Swapping residues in a nanobody against a Burkholderia TPR protein

The target is a TPR repeat-containing protein from Burkholderia.

Target sequence: MKLDPANRLALEATGIAAIRRNRPDAAVGIFEGMNRAYPDDAHVIANLAVAYRRTGRIDDAMQLYRRVKTLNPPLAQWLYDEELEGVATP

Starting nanobody, numbered sequentially along the chain: QLQLVESGGGLVQPGGSLRLSCEASGFTISRSNMYWYRQAPGKQRELVAFINSEGYTRYADSVKGRFTISRDNAKNTVYLQMNSLRPEDTAIYYCVTDRFVGGEIVFYWGKGTPVTVSS

Co-folded model of the target and the binder:
Amino acid sequence: MKLDPANRLALEATGIAAIRRNRPDAAVGIFEGMNRAYPDDAHVIANLAVAYRRTGRIDDAMQLYRRVKTLNPPLAQWLYDEELEGVATP
Amino acid sequence: QLQLVESGGGLVQPGGSLRLSCEASGFTISRSNMYWYRQAPGKQRELVAFINSEGYTRYADSVKGRFTISRDNAKNTVYLQMNSLRPEDTAIYYCVTDRFVGGEIVFYWGKGTPVTVSS
Repeated sequence: MKLDPANRLALEATGIAAIRRNRPDAAVGIFEGMNRAYPDDAHVIANLAVAYRRTGRIDDAMQLYRRVKTLNPPLAQWLYDEELEGVATP
Repeated sequence: QLQLVESGGGLVQPGGSLRLSCEASGFTISRSNMYWYRQAPGKQRELVAFINSEGYTRYADSVKGRFTISRDNAKNTVYLQMNSLRPEDTAIYYCVTDRFVGGEIVFYWGKGTPVTVSS
């Protein structure tokens, strides 16, 4: 089913809210569905990568991160700075 | 330096309990993904339990309901409470974290603590 812009925005907000409420497994479900509907949308892919990492699915997250680097390099850099660097570096 | 030091392993009878500890240094576990993996003799390493920085947990099906991962951020320590132990739980248990290094997510492994479940 093709989603109109309002439905896309609502699903995105729901998925982001699931991440913020520490329900990353729910976010995976939402963003996997969005990824099927919008397969080259770098923001959808980025949000799914965040959800995968937060569930410990690191290989899956890394594959999507690399796709974001190809589709939208500034967004990929933002992911490194905000979501993937939650751990202190040496 | 980043270090993960596991302790609490040993010999226990089936049905018994153990609590493993993993003390971290060189980074803050409160902002980190933390994992317990195990490797039985002749088998590949497998994920046992996961906890993210916000407290979401996930478990292998084989340990669900018997094992509990937790953290004490003040002590920078992660725990694995293992109840109703079975001979199949015999393995070396590793504490693990992930870090972003050079554009890749890289796992860091502790040295492991052996657990033997045998009569």

Every structure and effect here comes from comparing computer predictions, not from measurement.

The first mutant has aspartate in place of both Asn33 and Glu54, in the nanobody's CDR1 and CDR2 loops. Its predicted binding is far weaker than the starting design's. Asn33 originally hydrogen-bonds to the backbone of target Arg53, and Glu54's backbone to target Asn22. The mutant has no reliable placement on the target, and neither swap can be singled out. The starting design remains the incumbent, the best so far and the base for new swaps.

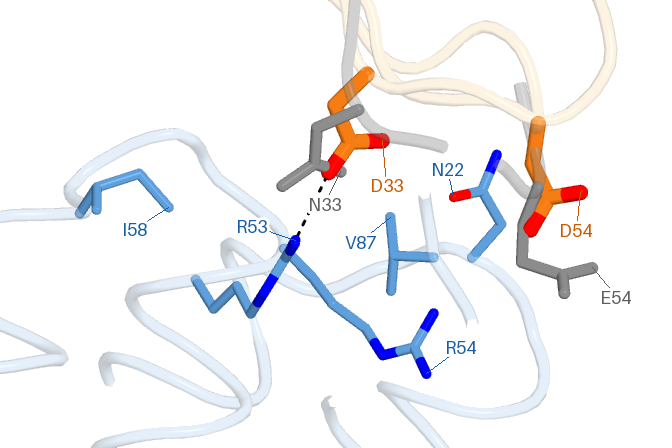
Aspartate in place of Asn33 and Glu54 near target Asn22 and Arg53, with old side chains gray, new ones orange and target residues blue. The close-ups each come from a single predicted structure, whose polar contacts are dashed; a bond that most other predictions lack is treated as absent in the text.

Glutamine in place of Phe50, in CDR2, sharply weakens predicted binding. The phenylalanine ring lies against target Arg54, Thr55 and Gly56, and with glutamine no convincing complex forms. A flexible, polar amide probably cannot replace that broad, flat surface.

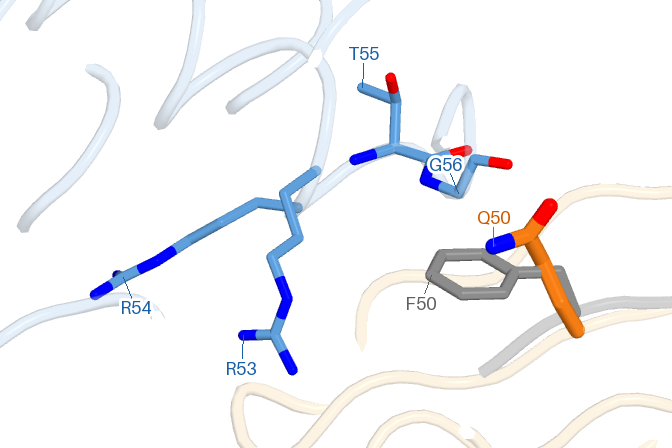
Glutamine in place of Phe50, overlaid on the earlier pose beside target Arg54, Thr55 and Gly56.

Histidine in place of Asn33, with glutamine in place of Glu54, is predicted to make the nanobody bind better. His33 rests against target Arg53 instead of bonding to its backbone, while Gln54 keeps the contacts with target Asn22. Nearby, the nanobody gains hydrogen bonds from Asn52 to target Asn22 and from Arg58 to the backbone of target Gly56. CDR2 may sit more snugly, though either swap could be responsible. Both carry forward in the new incumbent.

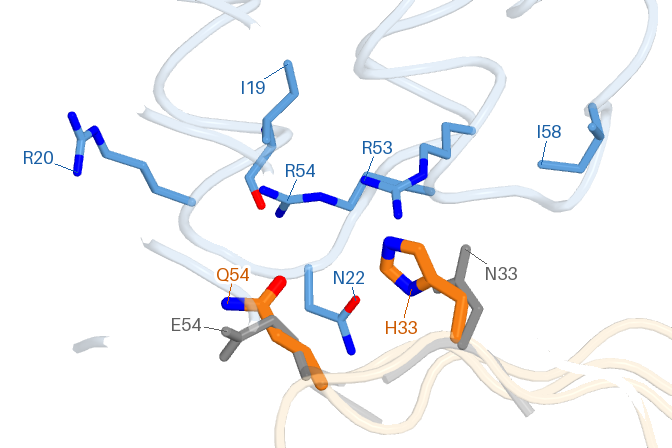
Histidine in place of Asn33 and glutamine in place of Glu54, near target Asn22, Arg53 and Arg54.

With arginine in place of Asp98, in CDR3, computed binding strength is far lower than the incumbent's. Asp98 forms a salt bridge with target Arg53, and the mutant finds no dependable fit. The likely cause is that an attraction between opposite charges becomes a repulsion between two arginines.

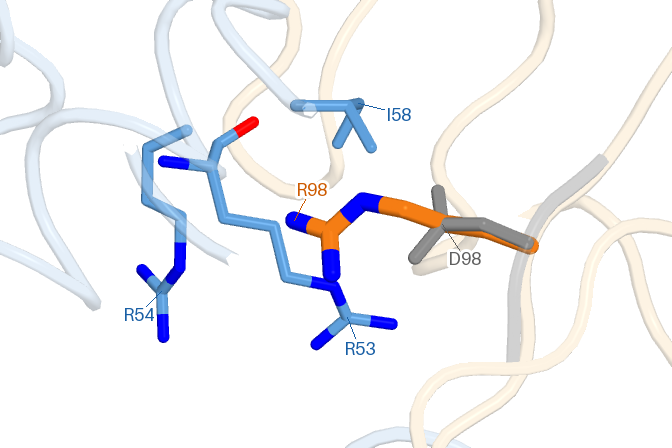
Arginine in place of Asp98, overlaid on the earlier pose beside target Arg53, Arg54 and Ile58.

Valine in place of Tyr56 in CDR2, plus tyrosine in place of Arg99 in CDR3, greatly weakens modelled binding. Tyr56 covers target Pro24, Asp25 and Thr55, whereas Arg99 only grazes target Arg53 and Val87. Losing the ring at 56 is the more obvious suspect, but the swaps come together and the new contacts are uncertain.

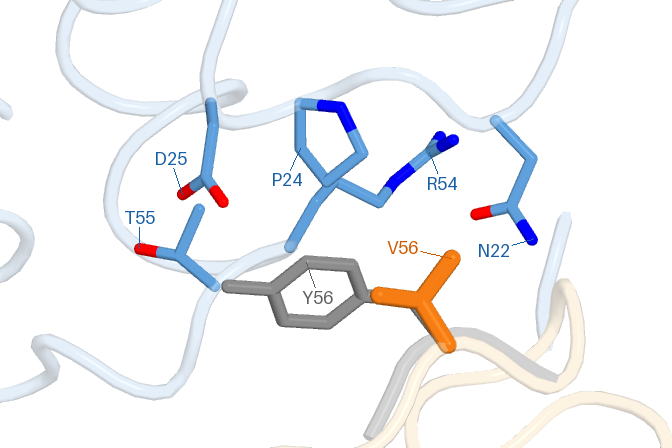
Valine in place of Tyr56, overlaid on the earlier pose beside target Pro24, Asp25 and Thr55.

Proline in place of His33 and aspartate in place of Tyr56 are expected to make the nanobody bind far worse. The rings that meet target Arg53 and the Pro24 patch are both gone, and no clear docking emerges. Proline may distort CDR1, and Asp56 may be repelled by target Asp25.

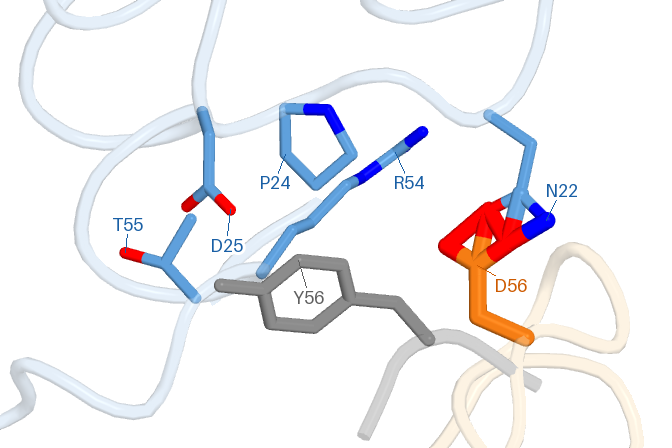
Aspartate in place of Tyr56, near target Pro24, Asp25 and Thr55.

For the mutant with asparagine in place of Arg31, in CDR1, and tyrosine in place of Asp98, predicted affinity falls far below the incumbent's. Arg31 had leaned on target Val87, and neutral tyrosine cannot reproduce the salt bridge to target Arg53. That lost charge plausibly matters, though there is no trustworthy complex to inspect.

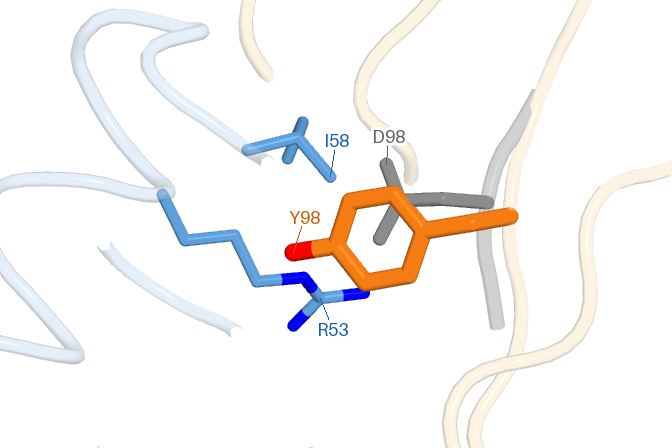
Tyrosine in place of Asp98, overlaid on the earlier pose beside target Arg53 and Ile58.

Leucine in place of Ile105, in CDR3, improves predicted binding. Both side chains touch target Ile58, Met62 and Tyr65, a hydrophobic patch on a helix. Nanobody Phe107 now also reaches Met62, while nanobody Glu104 loses its salt bridge to target Arg66. Leucine branches farther from the backbone, which may let the loop settle better on the patch. Leu105 joins the incumbent.

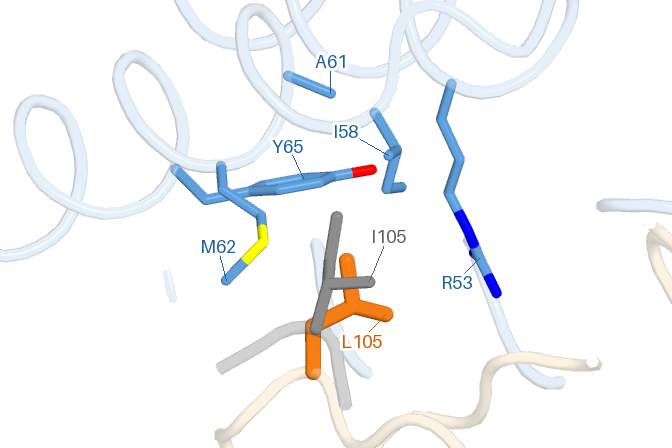
Leucine in place of Ile105, near target Ile58, Met62 and Tyr65.

Tryptophan in place of His33 is predicted to make the nanobody bind much worse. Histidine fits against target Arg53, but tryptophan leaves the binding arrangement unresolved. Its double ring is probably too bulky here.

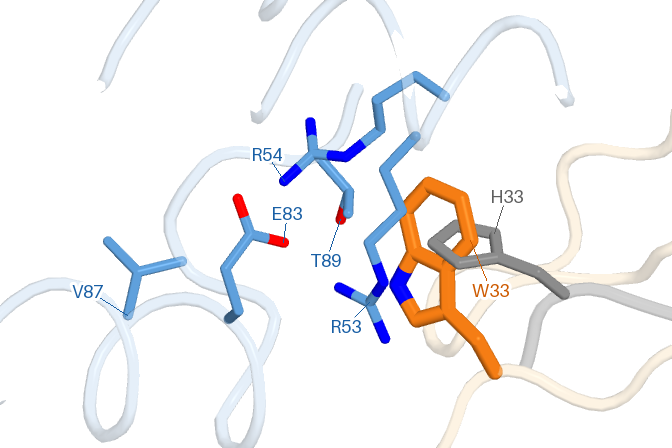
Tryptophan in place of His33, near target Arg53, Arg54 and Val87.

With tryptophan in place of His33 and histidine in place of Gln54, modelled affinity is far below the incumbent's. The old contacts with target Arg53 and Asn22 give way to no credible interface. Trp33 causes a large drop alone, so this says little about His54.

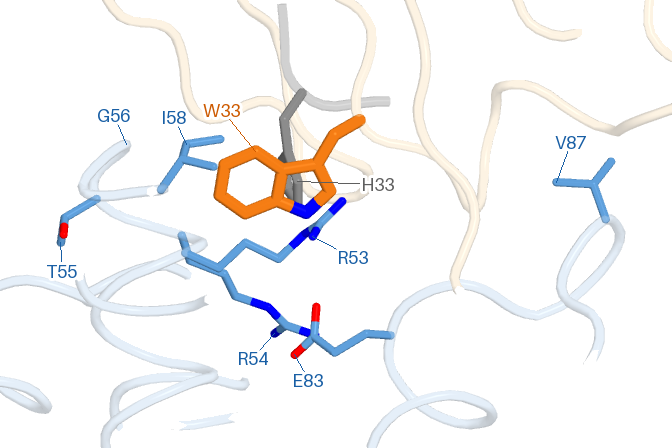
Tryptophan in place of His33, near target Arg53, Thr55 and Ile58.

Glycine in place of Asp98 and tyrosine in place of Phe100, both in CDR3, severely weaken computed binding. Glycine removes the acid that pairs with target Arg53. Tyrosine adds a hydroxyl to a ring nestled among target Arg53, Tyr65, Tyr80, Glu83 and Leu84. Either could hurt, and the mutant cannot be positioned well enough to show how.

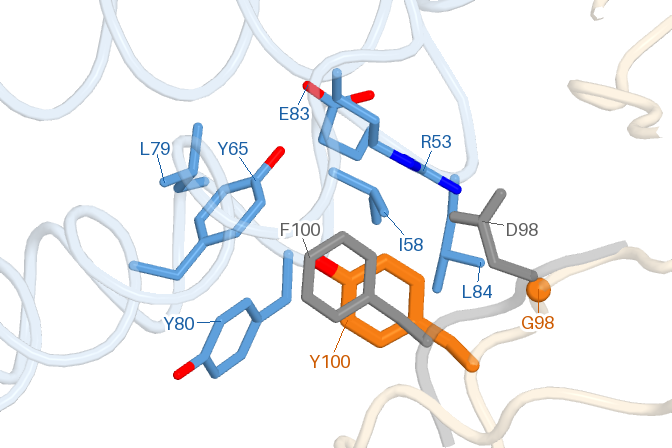
Glycine in place of Asp98 and tyrosine in place of Phe100, overlaid on the earlier pose beside target Arg53, Tyr65 and Tyr80.

Leucine in place of Gly55 in CDR2, with tryptophan in place of Phe107 in CDR3, is expected to make the nanobody bind worse. Position 55 still just brushes target Asn22, and 107 still meets target Ile58 and Met62, so the local contacts offer no explanation. Elsewhere, nanobody Tyr35 and Asp98 gain packing, but Tyr56 loses a hydrogen bond to target Asp25 and Phe100 leaves target Leu84. The interface may have shifted.

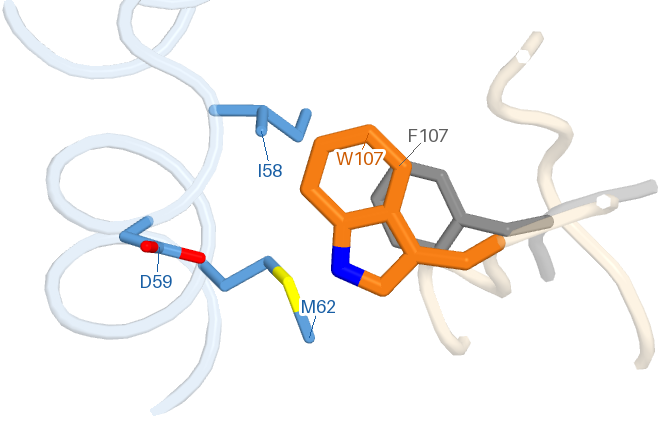
Tryptophan in place of Phe107, near target Ile58, Asp59 and Met62.

With glutamate in place of Asn52 in CDR2 and tyrosine in place of Gly103 in CDR3, predicted binding strength is much lower than the incumbent's. Asn52 hydrogen-bonds to target Asn22 and the backbone of target Arg54, while Gly103's backbone bonds to target Tyr80. The mutant has no settled orientation, perhaps because larger side chains crowd one or both sites.

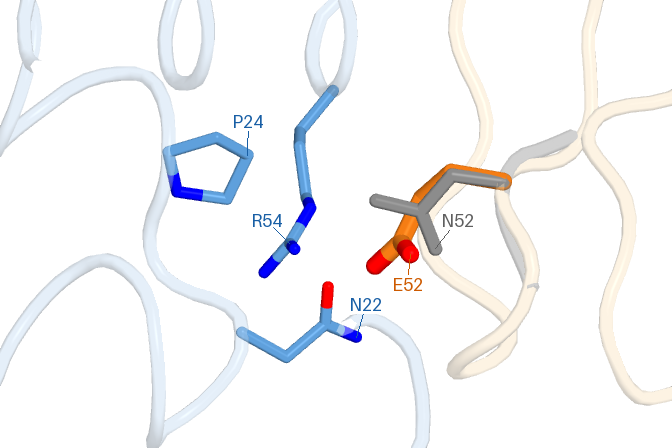
Glutamate in place of Asn52, overlaid on the earlier pose beside target Asn22, Pro24 and Arg54.

Aspartate in place of His33 greatly weakens modelled binding. Asp33 trades packing against target Arg53 for a salt bridge with target Arg54, which also gains a hydrogen bond with nanobody Ser53. However, Tyr56 loses its bond to target Asp25, and Phe100 its contact with target Leu84. A new charge pair apparently cannot make up for a disturbed fit elsewhere.

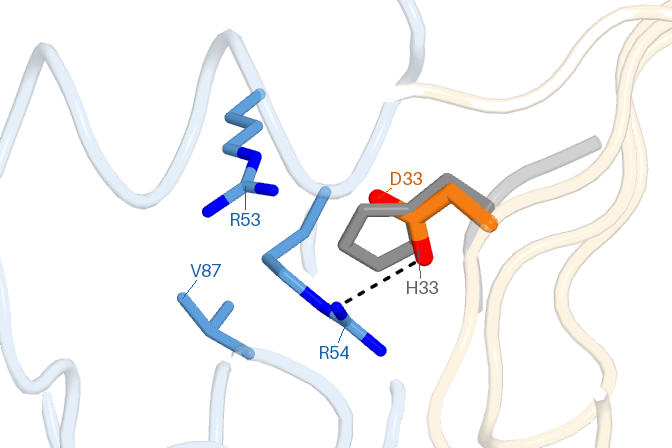
Aspartate in place of His33, near target Arg53, Arg54 and Val87.

Glutamate in place of Asp98 and leucine in place of Phe107 are predicted to make the nanobody bind better. Glu98 keeps the salt bridge to target Arg53 and adds packing against it and target Ile58. Leu107 retains Ile58 but gives up target Met62, and nanobody Tyr35 regains contact with target Gly56 and Ile58. The longer acid and smaller hydrophobic group may fit together better around Ile58, though their contributions cannot be separated. Both enter the incumbent.

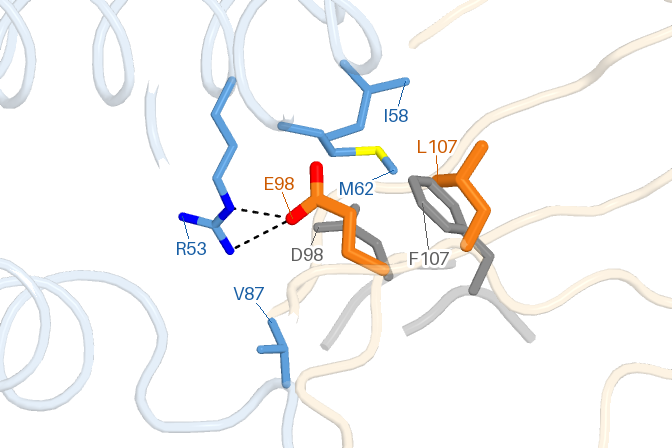
Glutamate in place of Asp98 and leucine in place of Phe107, near target Arg53, Ile58 and Met62.

For aspartate in place of Gln54 with tyrosine in place of Glu98, computed affinity is far lower than the incumbent's. Gln54 had contacted target Asn22 and hydrogen-bonded to target Arg54, while Glu98 paired with target Arg53. No firm complex results, as with every other loss of the acid at 98, though Asp54 may contribute.

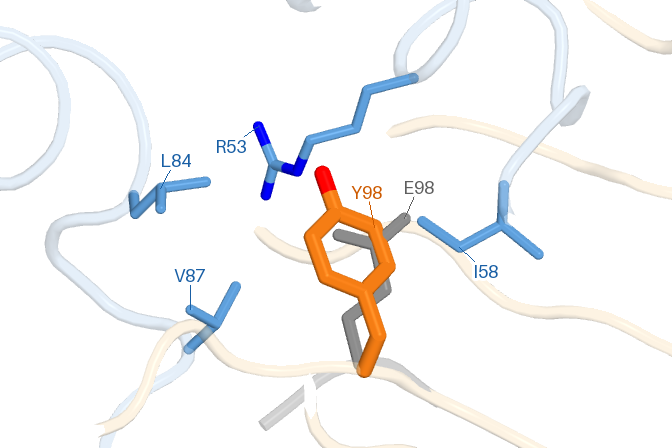
Tyrosine in place of Glu98, overlaid on the earlier pose beside target Arg53, Ile58 and Leu84.

Tyrosine in place of Asn52 and methionine in place of Arg99 sharply weaken predicted binding. Asn52 had linked target Asn22 and Arg54, and Arg99 had rested on target Val87. A large ring probably cannot mimic the small amide's hydrogen bonds, but with paired swaps and an uncertain structure, the cause stays open.

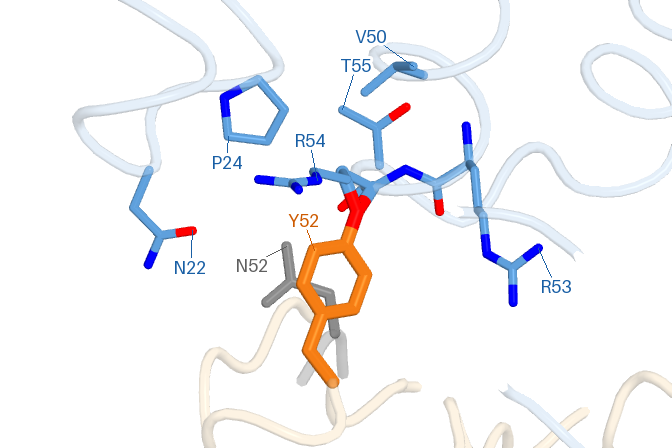
Tyrosine in place of Asn52, near target Asn22, Pro24 and Arg54.

The best design overall carries His33, Gln54, Glu98, Leu105 and Leu107. It is predicted to bind far better than the start, with moderate confidence in its interface.

Final sequence: QLQLVESGGGLVQPGGSLRLSCEASGFTISRSHMYWYRQAPGKQRELVAFINSQGYTRYADSVKGRFTISRDNAKNTVYLQMNSLRPEDTAIYYCVTERFVGGELVLYWGKGTPVTVSS

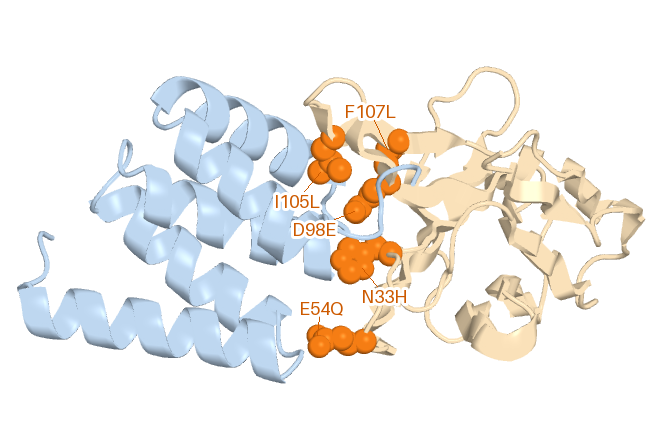
The final complex, with the target pale blue, the nanobody pale orange and side chains that differ from the start as orange spheres.

Against this target, the predictions favor an acid at nanobody position 98 to pair with target Arg53, and a modestly sized residue such as histidine at 33 to lie against the same arginine. On the target's helical surface they favor hydrophobic side chains: leucines at 105 and 107 and tyrosine at 35 around Ile58, and phenylalanine at 100 against Tyr65, Tyr80 and Leu84. Nanobody Gly103 and Glu104 end up engaging target Lys69, though their partners vary between designs.

In CDR2, the favored design keeps aromatic rings at 50 and 56, on the target surface around Thr55 and Pro24. Amides at 52 and 54 contact target Asn22 and Arg54, and arginine at 58 bonds to the backbone of target Thr55 and Gly56.

The clearest things to avoid are arginine at 98, glutamine at 50, and tryptophan or aspartate at 33, each predicted to be very costly alone. Neutral residues at 98, larger ones at 52 and loss of the ring at 56 also look unfavorable, though that evidence comes only from paired swaps.